# Nanobody mutations at the interface with a Burkholderiales DUF1311 protein

Target, a DUF1311 domain-containing protein from Burkholderiales: MRISITLALLGLMASSAQALPSDIKVLAQFDLGYAKCETRFAHMRGKRDEAYLALWKVKPDAKKRAELASVRKGAKYQQERQLAQKAMGNDTSPEMEEKLNRQCQATWAETQANRPQLKR

Starting nanobody (VHH): EVQLVESGGGLVQAGGSLRLSCAASGFTFSISNFYWYRQAPGKQRVVVASIANGGTTYYSNSVKGRFTISRDNAKNTVYLQMNSLKPEDTAVYYCARFFNESILFNEHWGQGTQVTVSS

Predicted complex (target, then binder):
Amino acid sequence: MRISITLALLGLMASSAQALPSDIKVLAQFDLGYAKCETRFAHMRGKRDEAYLALWKVKPDAKKRAELASVRKGAKYQQERQLAQKAMGNDTSPEMEEKLNRQCQATWAETQANRPQLKR
Amino acid sequence: EVQLVESGGGLVQAGGSLRLSCAASGFTFSISNFYWYRQAPGKQRVVVASIANGGTTYYSNSVKGRFTISRDNAKNTVYLQMNSLKPEDTAVYYCARFFNESILFNEHWGQGTQVTVSS
Repeated sequence: MRISITLALLGLMASSAQALPSDIKVLAQFDLGYAKCETRFAHMRGKRDEAYLALWKVKPDAKKRAELASVRKGAKYQQERQLAQKAMGNDTSPEMEEKLNRQCQATWAETQANRPQLKR
Repeated sequence: EVQLVESGGGLVQAGGSLRLSCAASGFTFSISNFYWYRQAPGKQRVVVASIANGGTTYYSNSVKGRFTISRDNAKNTVYLQMNSLKPEDTAVYYCARFFNESILFNEHWGQGTQVTVSS
């Protein structure tokens, strides 16, 4: 499953105001990966919800942040988080660190490129 | 199969310009986001610019105002116009596309094109 906003064209025409844009598995995977970026890049710290919502072109407001927080408290989220951690494993090689560096940079660049604008 | 092929690198004097191209195939170009990275000798690969499928762009502070990323969906090509080049811009430049099938994005890279800026 892709978290990129570019993945949507084939499967979906819709587009209106919606609930959270993706399922709990995707959120858990994003959260785990983003946490690794927060330890490596100071400018990414505390921006998790902004980064997640921006990938879906959704404006970060208090309601959306509260919805994400509610999902994160659920048992399904905890289960998906554990599965994602197991799949990621404990690779600490230089090659994995370079991959994380590139992926964090891309995540931030995509977040900035896709950041929703206020509707005028 | 996914292919990204960079071209347009070369030797240029400081203050000069180059235009890089990235020809893409093997996936739906028009819905994809693209990135230019560069890797200077002895350093890690770093992002310099990106362009989303809707056309929105991002630039690192080191190149903002001098570099312009663009895309041509009809030709399946991404461009990087590099102006006011500095010796510090010397690097191998890579075109990239990422998409997430797991926790970490799967990476698609070109083989890179060398840019050398002489003083």

The site was mostly helical and centred on target residues M96 to A113, which faced both the nanobody's framework and its binding loops (CDRs). Numbering runs sequentially along each chain, not by an antibody scheme.

All structures and binding effects described here were computed, and none was measured. Each candidate was compared with its parent, the best design up to that point.

## Y to N at position 35

Changing Y to N at position 35, in CDR1, was predicted to weaken binding. The tyrosine had rested against target A106 and A109 and hydrogen-bonded to E110. The candidate could not be placed reliably, but asparagine is probably too short and polar to fill both roles.

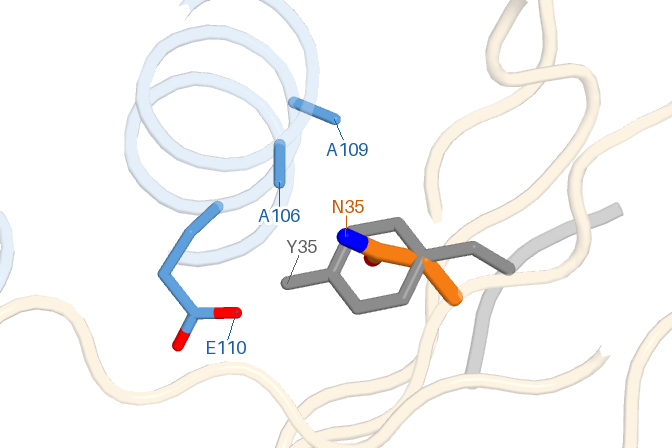
Y to N at position 35, with the old side chain gray, the new one orange, and target A106, A109 and E110 blue. Each close-up shows one of several predicted models, with close polar atoms joined by dashes; some don't hold up in repeat predictions, and the text doesn't count them.

## S to G at position 102

With S to G at position 102, predicted affinity increased, and this candidate became the parent. The CDR3 serine had only grazed target Q29, glycine made no lasting contact, and binder I103 lost its contact with target A87. These contacts do not explain the gain, although glycine may ease the loop's fit.

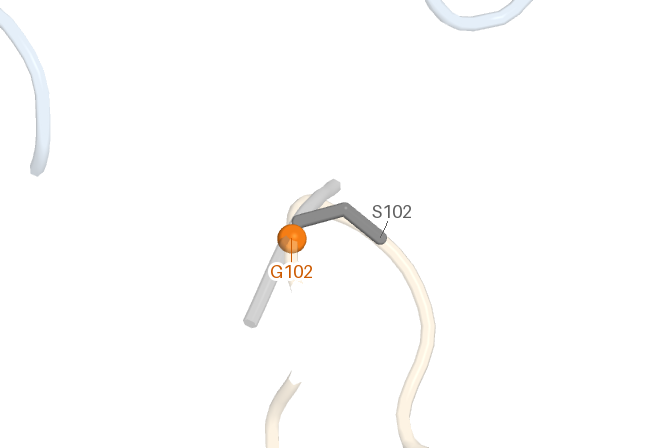
S to G at position 102, with no target residue near enough to draw.

## T to E at position 56

The candidate with T to E at position 56 was predicted to bind more tightly and was carried forward. In a shifted pose, the CDR2 glutamate kept threonine's packing against target A113 and Q117. It added a hydrogen bond to Q117 and a salt bridge to target K57, suggesting that both its reach and its charge helped.

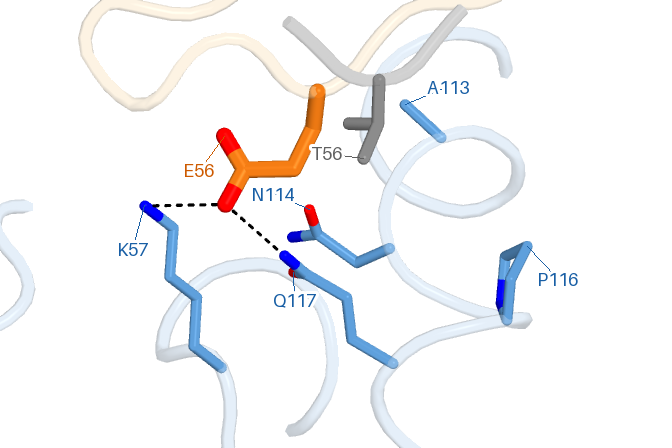
T to E at position 56, with target K57, A113, N114, P116 and Q117.

## E to S at position 56

Predicted affinity decreased with E to S at position 56. Serine still lay against target A113 and hydrogen-bonded to its backbone, but the links to K57 and Q117 were gone. A short, neutral side chain apparently could not make up for them, and glutamate was retained.

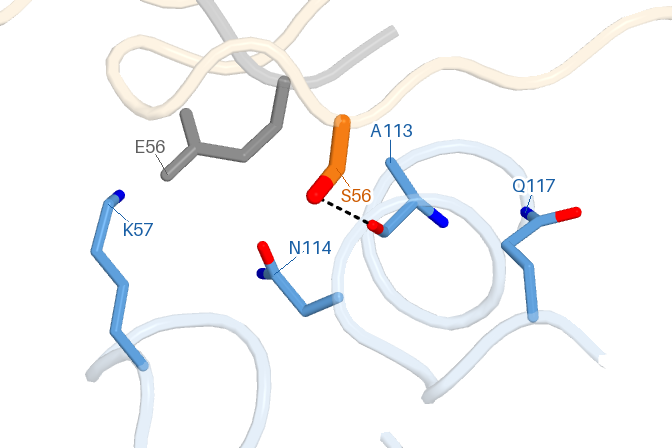
E to S at position 56, beside target K57, A113, N114 and Q117.

## I to G at position 103

Mutating I to G at position 103 was predicted to weaken binding. This CDR3 isoleucine had nestled against target Q29, A84 and M88, whereas glycine only brushed target L7 in an altered pose. Binder F105 gained packing against L7, which seemingly did not offset the lost hydrophobic side chain.

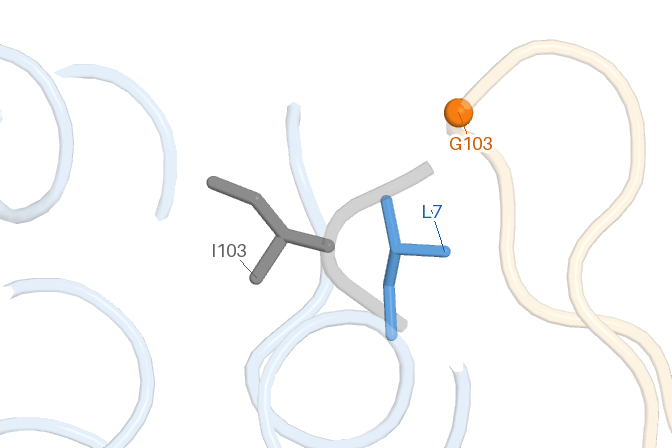
I to G at position 103 near target L7, with the parent laid onto the new pose.

## G to V at position 102

With G to V at position 102, the nanobody was predicted to bind much more weakly. Glycine had made glancing contact with target T6 and A8, and the candidate had no dependable pose. Since glycine also outperformed serine, the loop may need minimal bulk here, or backbone angles that branched valine resists.

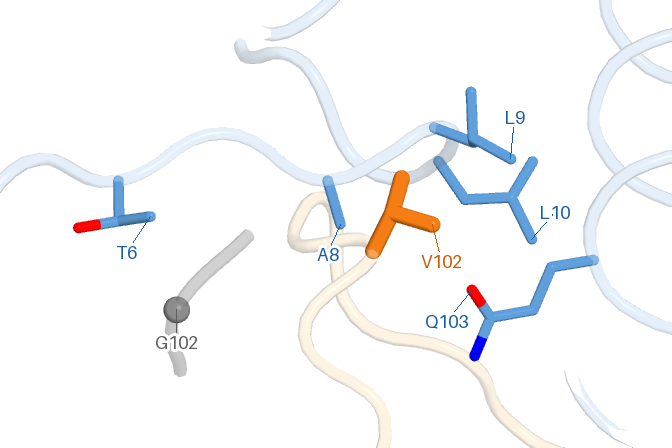
G to V at position 102, laid onto the parent's pose, with target T6, A8, L9, L10 and Q103.

## E to K at position 107

Predicted affinity decreased sharply with E to K at position 107. The CDR3 glutamate had lain against target K99 and formed a salt bridge with target R102. No reliable complex emerged, plausibly because lysine brought a positive charge next to two others.

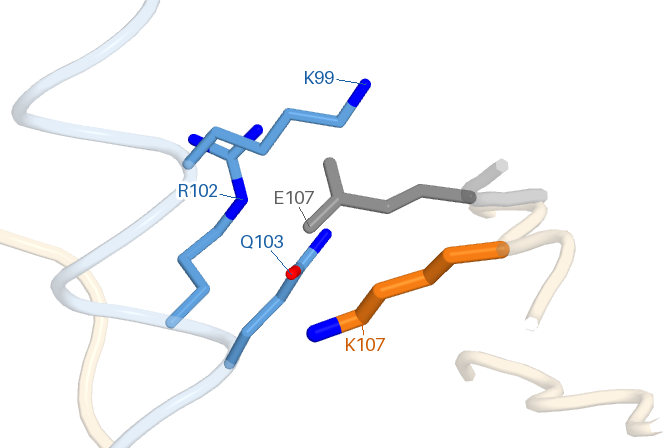
E to K at position 107, laid onto the parent's pose, with target K99, R102 and Q103.

## E to S at position 107

Changing E to S at position 107 was also predicted to weaken binding greatly, and the pose was again uncertain. Serine introduces no repulsion, but it cannot form the salt bridge to target R102 and offers target K99 little surface. Losing glutamate's contacts therefore seemed costly even without charge reversal.

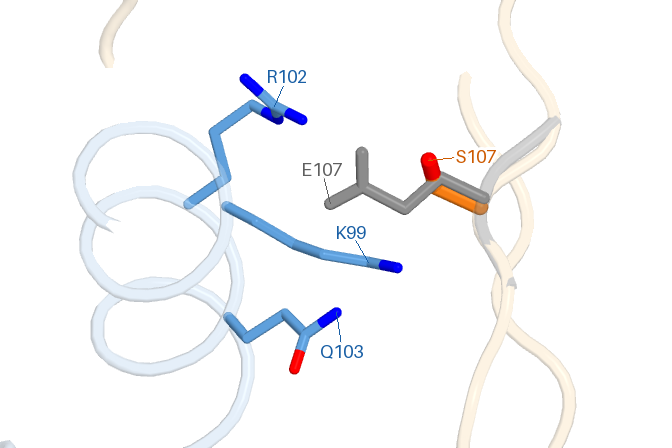
E to S at position 107, overlaid on the parent's pose beside target K99, R102 and Q103.

## T to V at position 57 and F to H at position 105

Together, T to V at position 57 and F to H at position 105 were predicted to strengthen binding, and both were kept. In CDR2, valine only skimmed target A113, as threonine had. In CDR3, histidine preserved the backbone hydrogen bond to target Q103 but gave up phenylalanine's packing against target A8, L9 and L10, and the pose moved. The contacts do not account for the gain, and neither mutation can be credited alone.

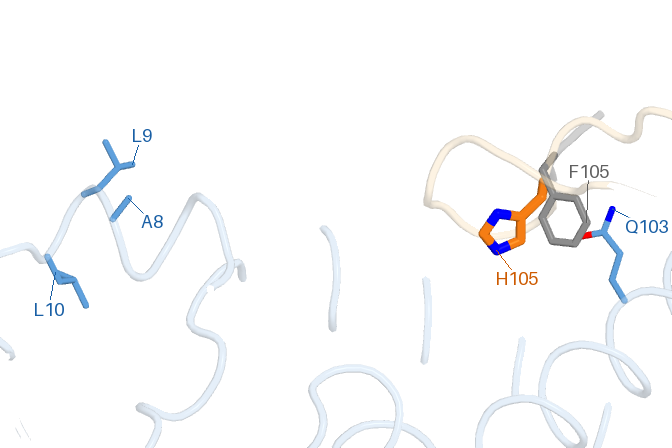
F to H at position 105, with target A8, L9, L10 and Q103.

## E to V at position 101

The candidate with E to V at position 101 was predicted to bind more weakly. The CDR3 glutamate had held no stable contact, and valine just reached target L55 in a changed pose. The cause was unclear, though losing a negative charge or stiffening the loop may have contributed.

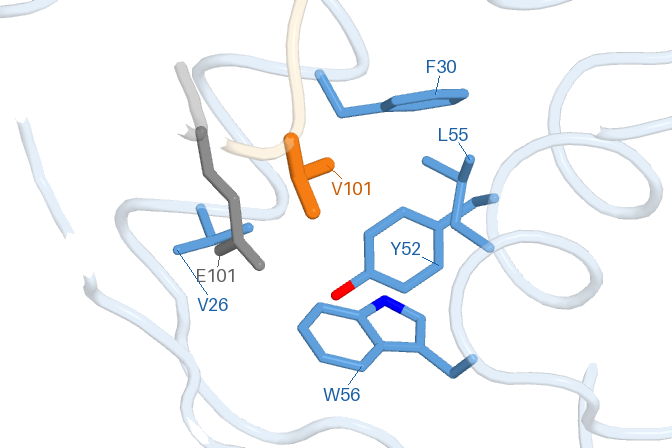
E to V at position 101, with target V26, F30, Y52, L55 and W56.

## I to P at position 31 and N to D at position 53

Combining I to P at position 31 with N to D at position 53 left predicted affinity about the same, so neither was kept. These CDR1 and CDR2 positions made no persistent target contact before or after. Binder F98 gained packing against target Q103 without evident benefit.

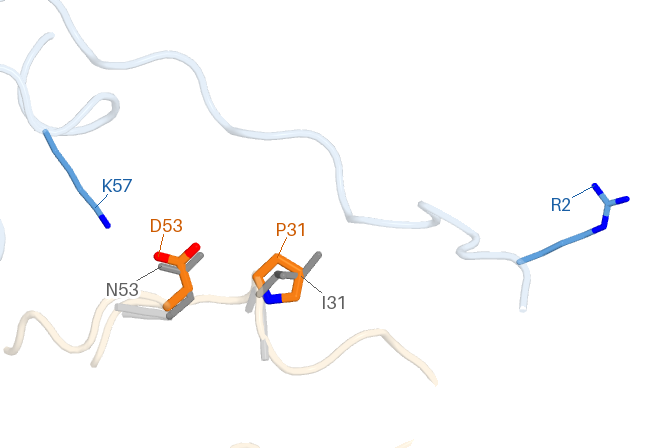
I to P at position 31 and N to D at position 53, with target R2 and K57.

## I to V at position 103

Predicted affinity increased with I to V at position 103, giving a new parent. Valine kept the contacts with target Q29 and M88 and exchanged A84 for L32. Elsewhere, binder E101 gained a salt bridge to target K25, while binder F98 and H105 settled against target Q103 and L9, respectively. A slightly smaller side chain may have seated CDR3 better while supplying the packing that glycine lacked.

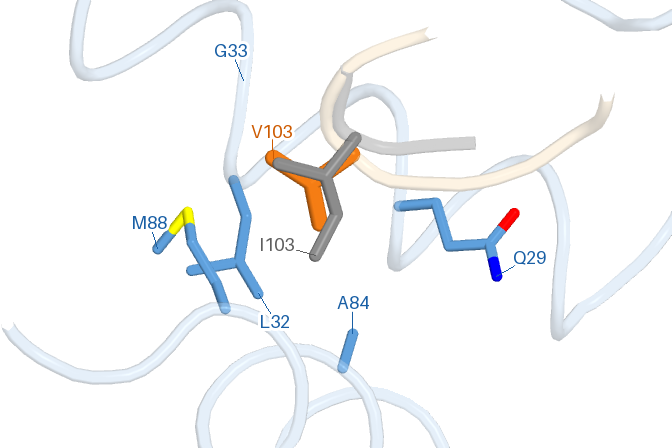
I to V at position 103, among target Q29, L32, G33, A84 and M88.

## N to Y at position 100

Mutating N to Y at position 100 made little difference to predicted binding, and the parent stood. Unlike asparagine, which had no steady partner, the CDR3 tyrosine hydrogen-bonded to target Q29. However, the pose shifted and the recently gained contacts of binder F98, E101 and H105 disappeared, perhaps cancelling the benefit.

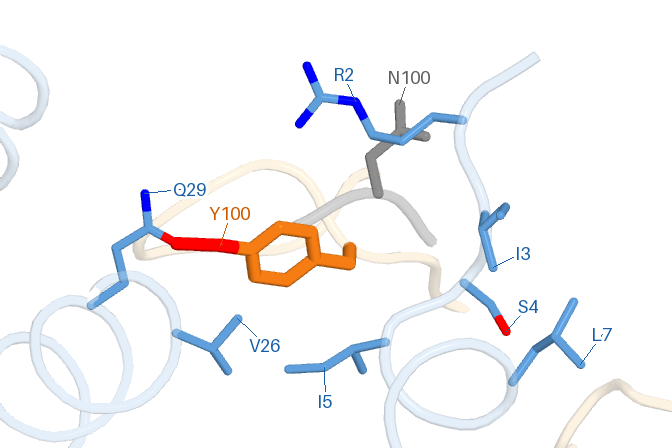
N to Y at position 100, with target residues including I3, L7, V26 and Q29.

## N to M at position 33

With N to M at position 33, predicted affinity was essentially unchanged, and asparagine was retained. In CDR1, methionine replaced hydrogen bonds to target E110 and the L10 backbone with packing against E110. Binder Y35 gained a hydrogen bond to the backbone of target A106, while binder H105 lost its backbone bond to target K99. The exchanges appeared to balance.

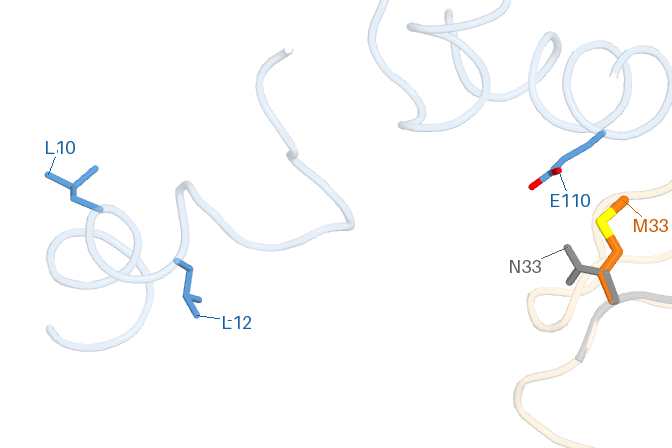
N to M at position 33, with target L10, L12 and E110.

## E to T at position 56

Changing E to T at position 56 was predicted to weaken binding. The salt bridge to target K57 vanished, leaving threonine in faint contact with target A113, N114 and Q117. The pose also moved, and binder H105 no longer lay against target L9. As with serine, the result pointed to the value of the charge pair.

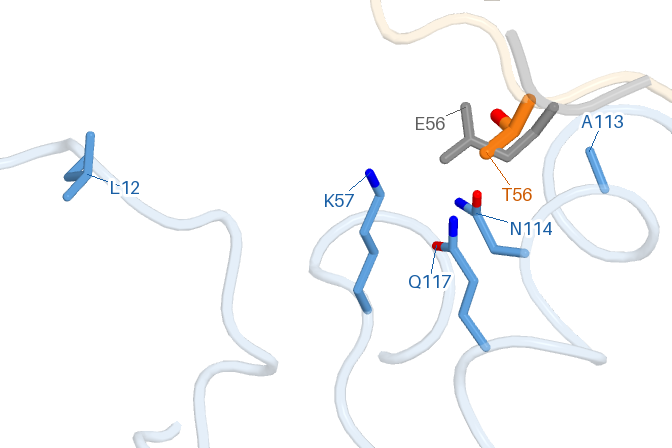
E to T at position 56, with target L12, K57, A113, N114 and Q117.

## Y to K at position 58

The candidate with Y to K at position 58 was predicted to bind far more weakly. The CDR2 tyrosine had covered target A109 and Q112, and no trustworthy pose was obtained with lysine. A flexible, charged chain is probably a poor substitute for a flat ring against this helix.

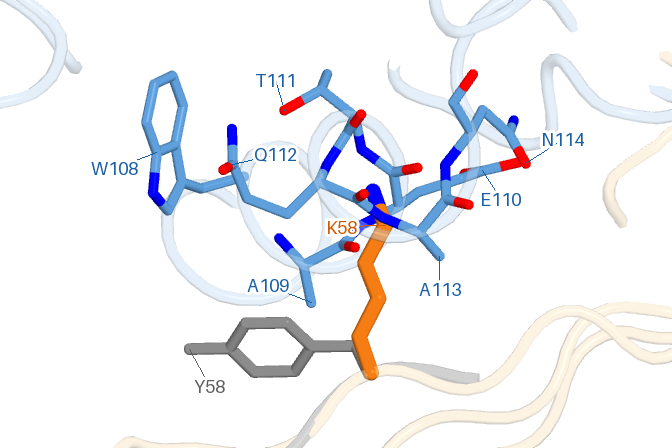
Y to K at position 58, laid onto the parent's pose, with target W108 through N114.

## The resulting design

The best design overall was predicted to bind far more tightly than the starting nanobody, and its interface was modelled with confidence. It carried T to E at position 56, T to V at 57, S to G at 102, I to V at 103 and F to H at 105.

Final sequence: EVQLVESGGGLVQAGGSLRLSCAASGFTFSISNFYWYRQAPGKQRVVVASIANGGEVYYSNSVKGRFTISRDNAKNTVYLQMNSLKPEDTAVYYCARFFNEGVLHNEHWGQGTQVTVSS

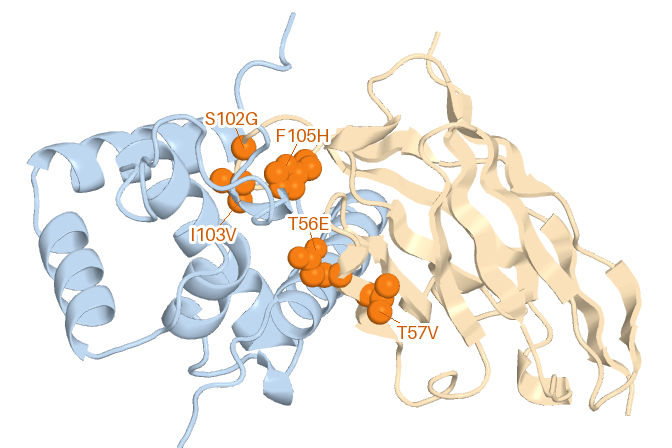
The final complex, with the target pale blue, the binder pale orange, and side chains that differ from the start as orange spheres.

## What the predictions favor

The predictions favor tyrosines at binder positions 35 and 58, against the alanine-rich helix face around target A106 and A109. They also favor glutamates at binder positions 56 and 107, paired with target K57 and R102. In CDR3, they prefer glutamate at 101, glycine at 102 and a compact hydrophobic side chain at 103, facing target L32 and M88. Binder V57 and H105 are supported only as a pair.

Binder F98 and L104 and framework residues Y37, Q44, R45, V47 and W109 also carried the modelled interface, but were not varied. Positions 31, 33, 53 and 100 tolerated the mutations tried without a predicted gain.

The predictions argue against asparagine at binder position 35, lysine at 58, short neutral residues at 56, valine at 101 or 102, glycine at 103, and removing or reversing the charge at 107.